Target, a PadR family transcriptional regulator from Cyanophyceae: MAQKRKDKPQTEKPVRLSAIDEDILTVLLGREFYGLEILDELNQGRPITLSFGSLYPALNRLEKKGLISWRWGDEVDDSGGARRKYYKVTGLGANTLSGVQQYRSMLAQRSGQGQLAWRLL

Starting nanobody binder, numbered sequentially along its chain: QVQLQESGGGLVQAGGSLRLSCAASGYSFSAAIVGWYRQAPGKEREFVAAIGLRGFTNYADSVKGRFTISRDNAKNTVYLQMNSLKPEDTAVYYCAALYEEGDRPLFYWGQGTQVTVSS

Backbone model:
């Protein structure tokens, strides 16, 4: 009998999110954006701006992890037939983000002075 | 095919003002993040200002409070109002536009316009 149960516990580990991953998932909550719109949203008020070179690898990584998906949008009106990929968060992506944010809230609460909840009420 | 045409450069005394224009053809600026960059002789091209799809603006620290970027999508034109000019602002100024088609970023650059600030 194949007793490779060591491999199964690895599938139970939480999906790791980088800071860029969390930002992308947050921007896409309840919204569909194409890449340039995501970049534009992320760079509003960001201390160090992102480039396409940083964004697209992160989008590809998140898609491969099943945390976002995409569809083709409509053709651009100025002809040429170009369409854009519109990204949205998946159910797994939303749940993963929620779990990470919940953990960060717990950490802030245990620091004693970082009561995030009182600022949000 | 997108083409960007800058205009409005020239010679101006320190403390003076200039307004640069960048007009686009071939694609609407409403779909672009548009910026101004500059390059002084012997130096690398540096960021000056940018305006996003929804009008959010960013400026280099060296120009904050003196320069204002704006866009007029009806004229397919972006402007850089430059006030309180200093000799250090002397450079070739380039308009740049960032579009996306499919999943590819597309950068377009203008040919540049010379700004010379005399003391």
């Amino acid at each position: 009998m194949a007793q490779k149960r060591k491999d199964k516990p690895q599938t139970e580990k939480p999906v790791r999110l980088s800071a860029i991953d969390e930002d992308i998932l947050t921007v896409l909550l309840g919204r569909e954006f194409y890449g340039l719109e995501i970049l534009d949203e992320l760079n509003q008020g960001r201390p160090i701006t992102l480039s396409f070179g940083s964004l697209y690898p992160a989008l590809n990584r998140l898609e491969k992890k099943g945390l976002i998906s995409w569809r083709w949008g409509d053709e651009v009106d100025d002809s040429g037939g170009a369409r854009r990929k519109y990204y949205k968060v998946t159910g797994l992506g939303a749940n993963t983000l929620s779990g990470v944010q919940q953990y960060r809230s717990m950490l802030a609460q245990r620091s004693g002075q970082g009561q995030l909840a009182w600022r949000l009420l | 095919q997108v083409q960007l045409q800058e205009s409005g450069g020239g010679l101006v005394q320190a403390g003076g003002s200039l307004r640069l224009s960048c007009a686009a053809s071939g694609y609407s600026f409403s779909a672009a993040i548009v910026g101004w960059y500059r390059q002084a002789p012997g130096k690398e091209r540096e960021f000056v200002a940018a305006i996003g799809l929804r009008g959010f603006t960013n400026y280099a620290d060296s120009v904050k409070g003196r320069f204002t970027i704006s866009r007029d999508n009806a004229k397919n034109t972006v402007y850089l109002q430059m006030n309180s000019l200093k000799p250090e602002d002397t450079a070739v100024y380039y308009c740049a536009a960032l579009y996306e088609e499919g999943d590819r970023p597309l950068f377009y650059w203008g040919q540049g316009t010379q700004v010379t600030v005399s003391s």

Nothing here is measured in a lab: both the structures and the effects of each change are computer predictions.

## Mutant 1

What does I33F+L53I+F56H do to the starting design, the first parent?

Prediction: Computed binding goes down sharply, so the parent stays. The parent's Ile33 and Leu53 rest against target Leu36 and Asp40, and its Phe56 against target Gln44. The mutant has no reliable placement. Crowding of the target helix is plausible, but no single replacement can be blamed.

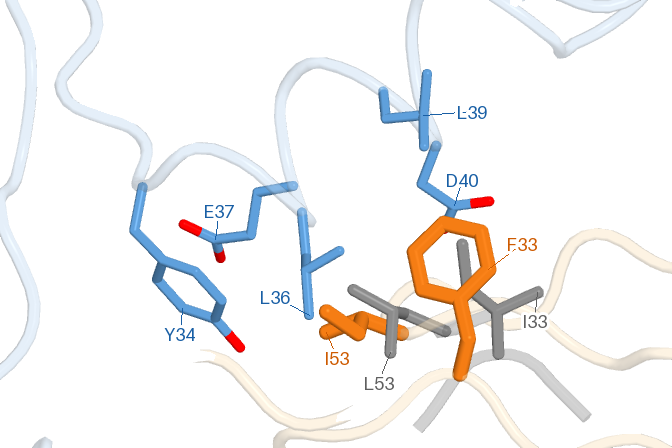
L53I and I33F near target Leu36, Glu37 and Asp40, with old side chains gray, new ones orange and target residues blue. In every panel, a dashed line is a polar contact in that particular model; the text goes by what most predictions agree on, which may be fewer bonds.

## Mutant 2

How does E101G in CDR3 compare with the parent?

Prediction: Modelled binding is about the same, and the replacement is not kept. Glycine gives up most of the contact with target Ala82. Neighboring binder Glu100 gains a backbone hydrogen bond to that alanine but loses one to target Arg84, so gains and losses may cancel.

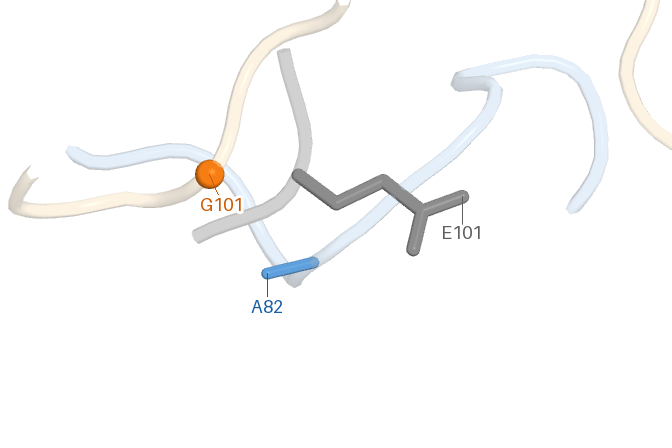
E101G beside target Ala82.

## Mutant 3

What follows from F56Y+N58H+D103N?

Prediction: This mutant is predicted to bind better and becomes the parent. Binder Tyr56 still lies against target Gln44 and adds a hydrogen bond to the target's Gly45 backbone, which a phenylalanine ring cannot offer. Binder His58 makes fuller contact with target Asn43. Binder Asn103 stays on target Tyr56 but gives up the salt bridge to target Lys85. The separate contributions are unknown.

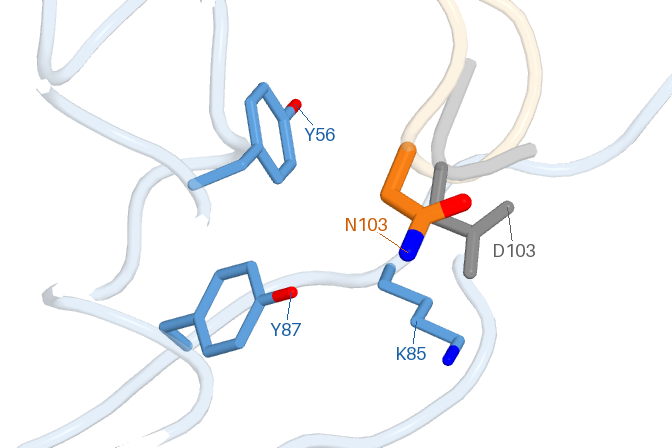
D103N with target Tyr56, Lys85 and Tyr87.

## Mutant 4

How does the new parent respond to Y27F+L98Y+P105L?

Prediction: Predicted binding is weaker, and the parent stands. Lacking a hydroxyl, binder Phe27 loses the hydrogen bond to the target's Ser79 backbone. Binder Tyr98 keeps contact with target Phe52 but not Leu36. Binder Leu105 reaches more of that hydrophobic patch than proline does, apparently without making up for the losses.

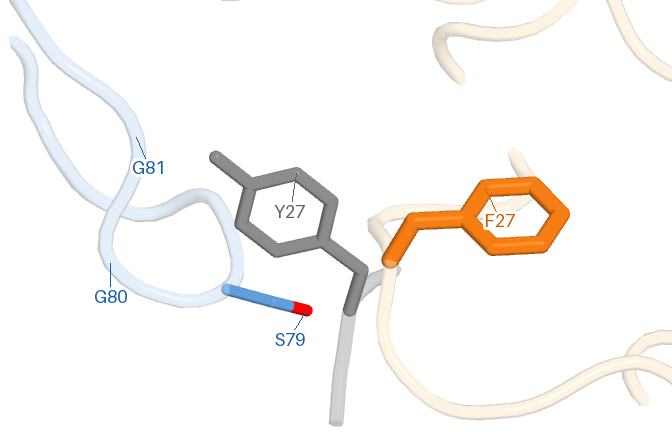
Y27F beside target Ser79, Gly80 and Gly81.

## Mutant 5

What is the effect of L53K+R54N+P105V?

Prediction: The mutant is far less likely to bind, by the model, and is dropped. In the parent, Leu53 touches target Leu36, Arg54 forms salt bridges with target Asp40 and Glu41, and Pro105 meets target Phe52. No dependable complex emerges for the mutant, suggesting that a relocated positive charge cannot stand in for these contacts.

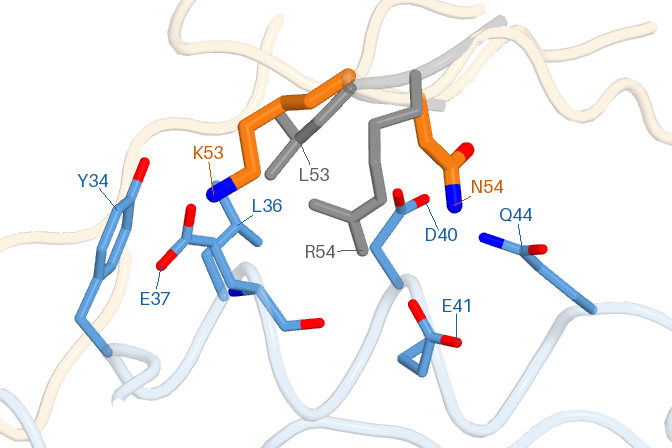
L53K and R54N, overlaid on the parent's pose, near target Leu36, Asp40 and Glu41.

## Mutant 6

What happens with E100T+N103I?

Prediction: The pair is predicted to weaken binding greatly and is discarded. The parent's Glu100 hydrogen-bonds to target Tyr56 and to the backbone of target Gly35 and Leu36. These begin a helix, where exposed amide groups suit a carboxylate. Threonine is probably too short to substitute, though the mutant's placement is uncertain and binder Ile103 may contribute.

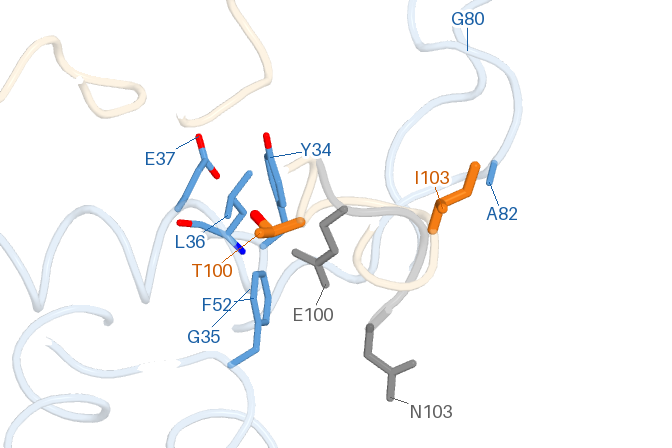
E100T and N103I, overlaid on the parent's pose, near target Tyr34, Gly35 and Leu36.

## Mutant 7

How does I33A+Y56H+N103D fare?

Prediction: Computed binding falls steeply, leaving the parent in place. The model cannot settle on a bound arrangement. Alanine would cover less of target Leu36 and Asp40 than binder Ile33 does, and histidine may miss the target's Gly45 backbone, but both explanations are inferences.

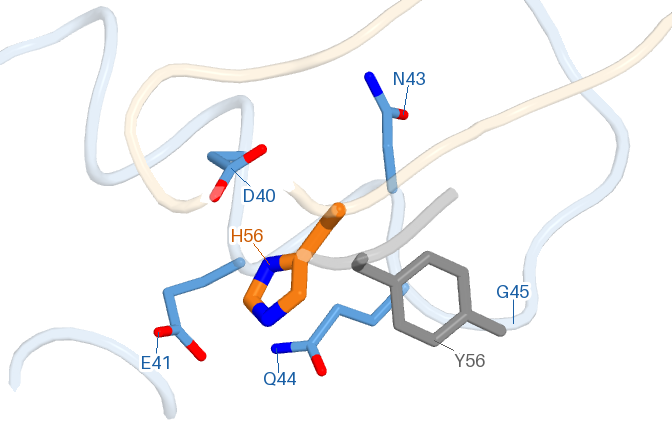
Y56H near target Asn43, Gln44 and Gly45.

## Mutant 8

What does Y27T+N103W+P105W do?

Prediction: The mutant is predicted to bind far worse and is set aside. The parent's Tyr27 hydrogen-bonds to target Ser79, while its Asn103 and Pro105 lie against target Tyr56 and Phe52, respectively. Two tryptophans may be too bulky here, although there is no trustworthy structure to confirm it.

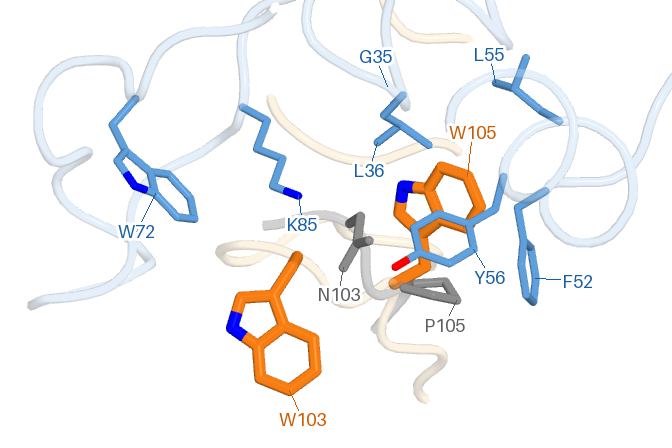
P105W and N103W near target Phe52, Tyr56 and Lys85.

## Mutant 9

What comes of T57P+F107E?

Prediction: Computed binding goes up, and both replacements are carried forward. Neither position touches the target consistently, before or after. Elsewhere, binder Asn103 gains a hydrogen bond to target Tyr87. An indirect effect on loop shape is possible, but the contacts do not explain how it arises.

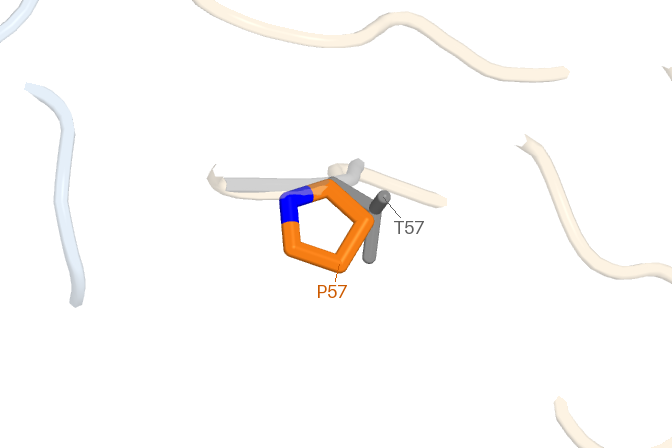
T57P, with no target residue close enough to draw.

## Mutant 10

How does E100L+N103Y compare with this parent?

Prediction: Predicted binding is much weaker, so neither replacement is kept. Binder Leu100 occupies the glutamate's site but loses its hydrogen bonds to target Gly35, Leu36, Tyr56 and Arg84. Binder Tyr103 still touches target Tyr56 and Lys85 but lacks the bond to Tyr87. Filling the space seems insufficient without the polar pairing.

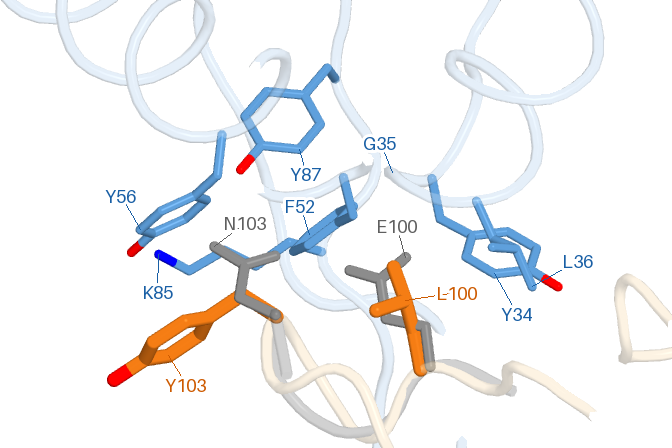
E100L and N103Y among target Gly35, Leu36, Tyr56 and Tyr87.

## Mutant 11

What does Y56H do by itself?

Prediction: It is predicted to weaken binding, and tyrosine stays. Binder His56 touches and hydrogen-bonds to target Gln44 but loses the bond to the target's Gly45 backbone. The bond from binder Asn103 to target Tyr87 also disappears. Tyrosine's longer reach probably suits this loop better.

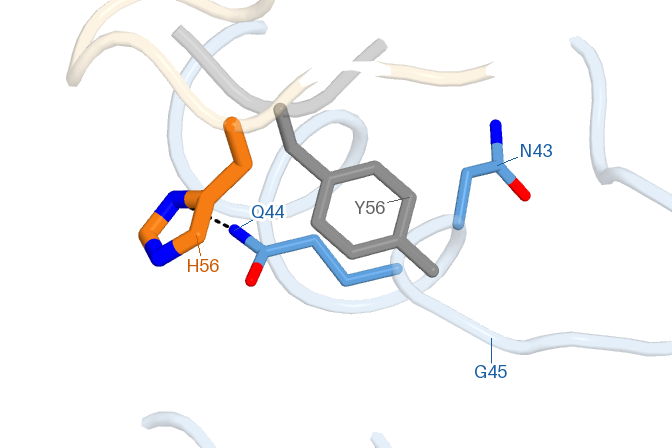
Y56H beside target Asn43, Gln44 and Gly45.

## Mutant 12

What is the result of L53Y alone?

Prediction: Binding becomes far less likely, by the model, so leucine is retained. Binder Leu53 nestles against target Leu36, Glu37 and Asp40, with its backbone hydrogen-bonded to that aspartate. Tyrosine leaves the binder without a well-defined position, suggesting too little room for its ring against the helix.

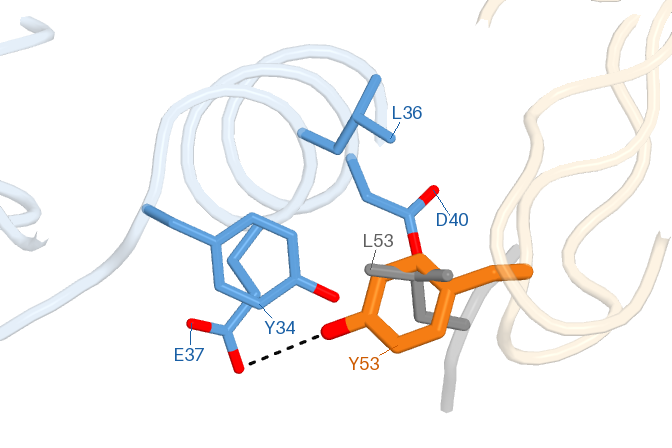
L53Y near target Leu36, Glu37 and Asp40.

## Mutant 13

Where does Y56T+N103E lead?

Prediction: Computed binding drops a long way, and the parent remains. Binder Thr56 touches target Gln44 but no longer bonds to Gly45. Binder Glu103 keeps the hydrogen bond to target Tyr87 and adds a salt bridge to Lys85. That bridge does not rescue the pair, and either replacement could be responsible.

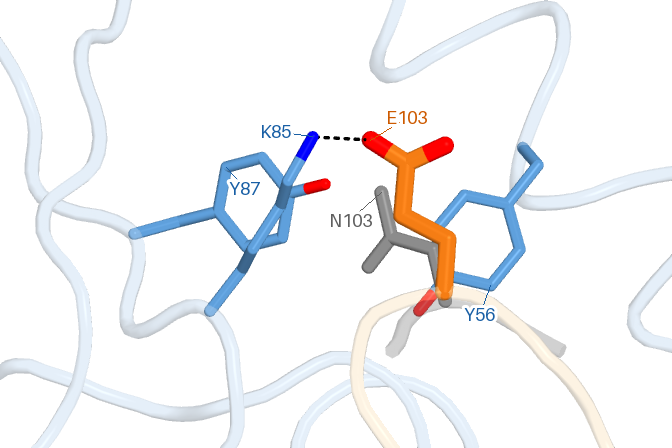
N103E with target Tyr56, Lys85 and Tyr87.

## Mutant 14

What about I33Y+L53Y?

Prediction: This mutant is predicted to bind much worse and is not adopted. Both aliphatic side chains that meet target Leu36 and Asp40 become rings, and no convincing complex results. L53Y already causes a large predicted loss alone, so the effect of I33Y cannot be judged.

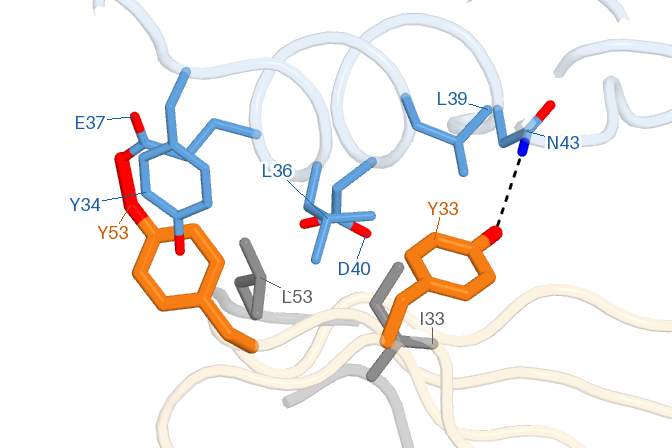
L53Y and I33Y near target Leu36, Asp40 and Asn43.

## Mutant 15

How does the parent respond to G52Y+E100M?

Prediction: Predicted binding is far weaker, and both replacements are dropped. Where glycine only grazes target Asp40, binder Tyr52 lies against it and hydrogen-bonds to target Asn43, though binder His58 loses contact there. Binder Met100 touches target Tyr34, Leu36 and Phe52 but makes none of glutamate's hydrogen bonds, a likely cost that this pair does not isolate.

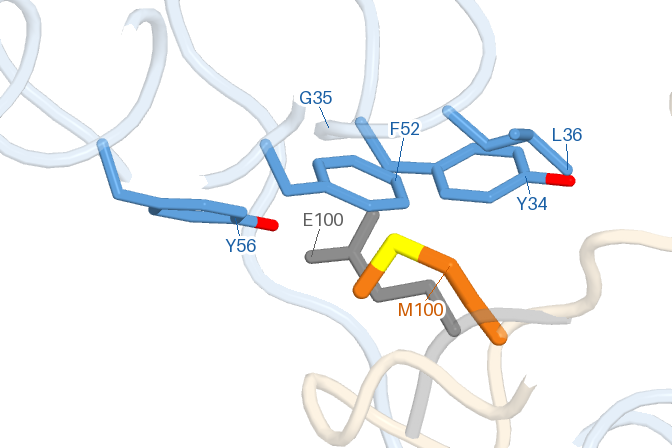
E100M among target Tyr34, Gly35, Leu36, Phe52 and Tyr56.

## Mutant 16

What does E101G do in the current parent?

Prediction: Here it is predicted to strengthen binding and is kept. Binder Gly101 trades glutamate's contact with target Ala82 for a light brush along that loop. Meanwhile, binder Tyr27 gains contact with target Asp77 and a hydrogen bond to its backbone, and binder Tyr99 meets target Asp78. Glycine may let the loops settle together. Since it is neutral in mutant 2, the benefit seems to depend on replacements kept in between.

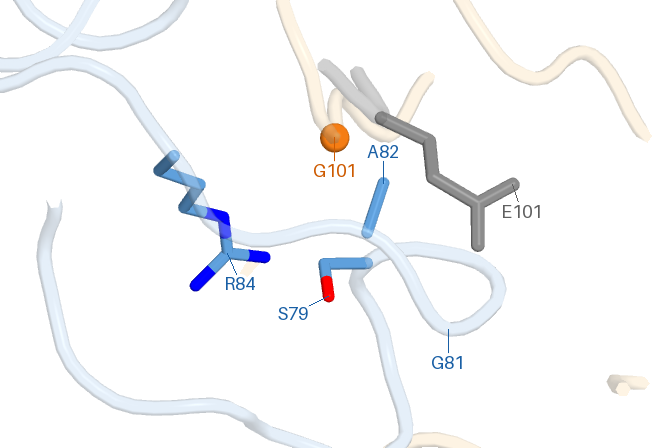
E101G near target Ser79, Gly81, Ala82 and Arg84.

## Mutant 17

What is the effect of H58K+N103D?

Prediction: Computed binding goes down markedly, so the parent is retained. Binder Lys58 adds hydrogen bonds to the backbone of target Asn43 and Arg46. Binder Asp103 forms a salt bridge with target Lys85 but loses the bonds to target Tyr56 and Tyr87. The binder shifts, and its Tyr27 leaves target Asp77 and Asp78. The new attractions may come at the expense of overall fit.

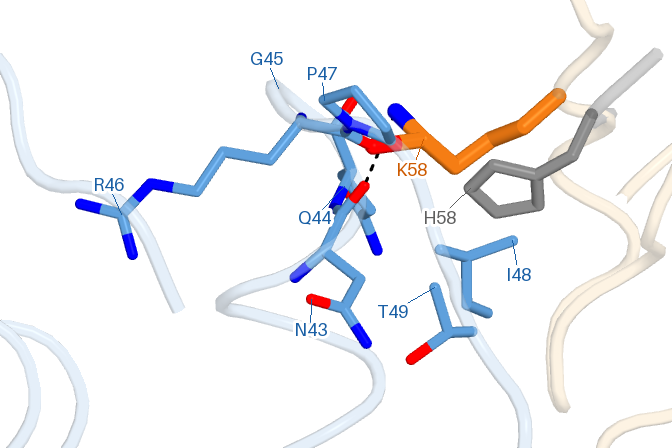
H58K near target Asn43, Gly45 and Arg46.

## What the target wants

The best design is mutant 16, which carries F56Y+T57P+N58H+E101G+D103N+F107E and is predicted to bind far better than the start.

Its sequence: QVQLQESGGGLVQAGGSLRLSCAASGYSFSAAIVGWYRQAPGKEREFVAAIGLRGYPHYADSVKGRFTISRDNAKNTVYLQMNSLKPEDTAVYYCAALYEGGNRPLEYWGQGTQVTVSS

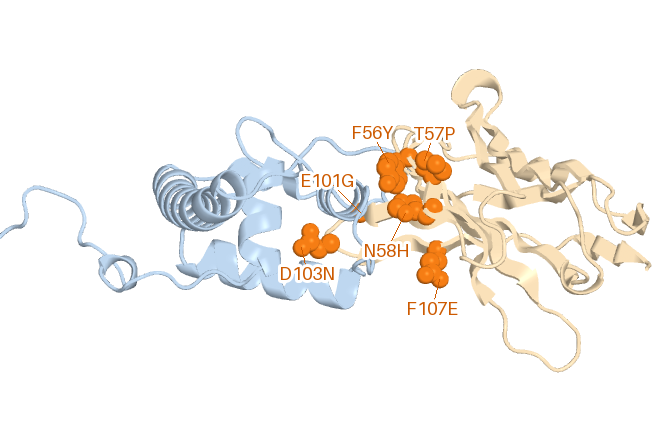
The final complex, with the target pale blue, the binder pale orange and side chains that differ from the start as orange spheres.

Along the target helix bearing Leu36 and Asp40, the predictions favor aliphatic binder side chains, Ile33 and Leu53, with binder Arg54 pairing with target Glu41. Just beyond, they favor binder Tyr56, which reaches the target's Gly45 backbone, accompanied by binder His58 on target Asn43. Single replacements support Leu53 and Tyr56 directly, while the others rest on contacts and combined changes.

In CDR3, the modelled interface centers on binder Glu100, hydrogen-bonded to the start of the same helix, with binder Leu98 and Pro105 covering target Phe52. Neutral, polar Asn103 in the binder suits target Tyr56 and Tyr87. Binder Gly101 helps in the later background, where binder Tyr27 and Tyr99 engage the target loop at Asp77 and Asp78. Binder Pro57 and Glu107 are favored as a pair despite making no steady contact.

The predictions argue against tyrosine at binder position 53 and histidine at 56. They also disfavor every tested combination that removes binder Glu100 or exchanges Asn103 for an acidic, hydrophobic or aromatic residue. Overall, they favor preserving close fit and hydrogen bonds to the target's backbone over adding bulk or another salt bridge.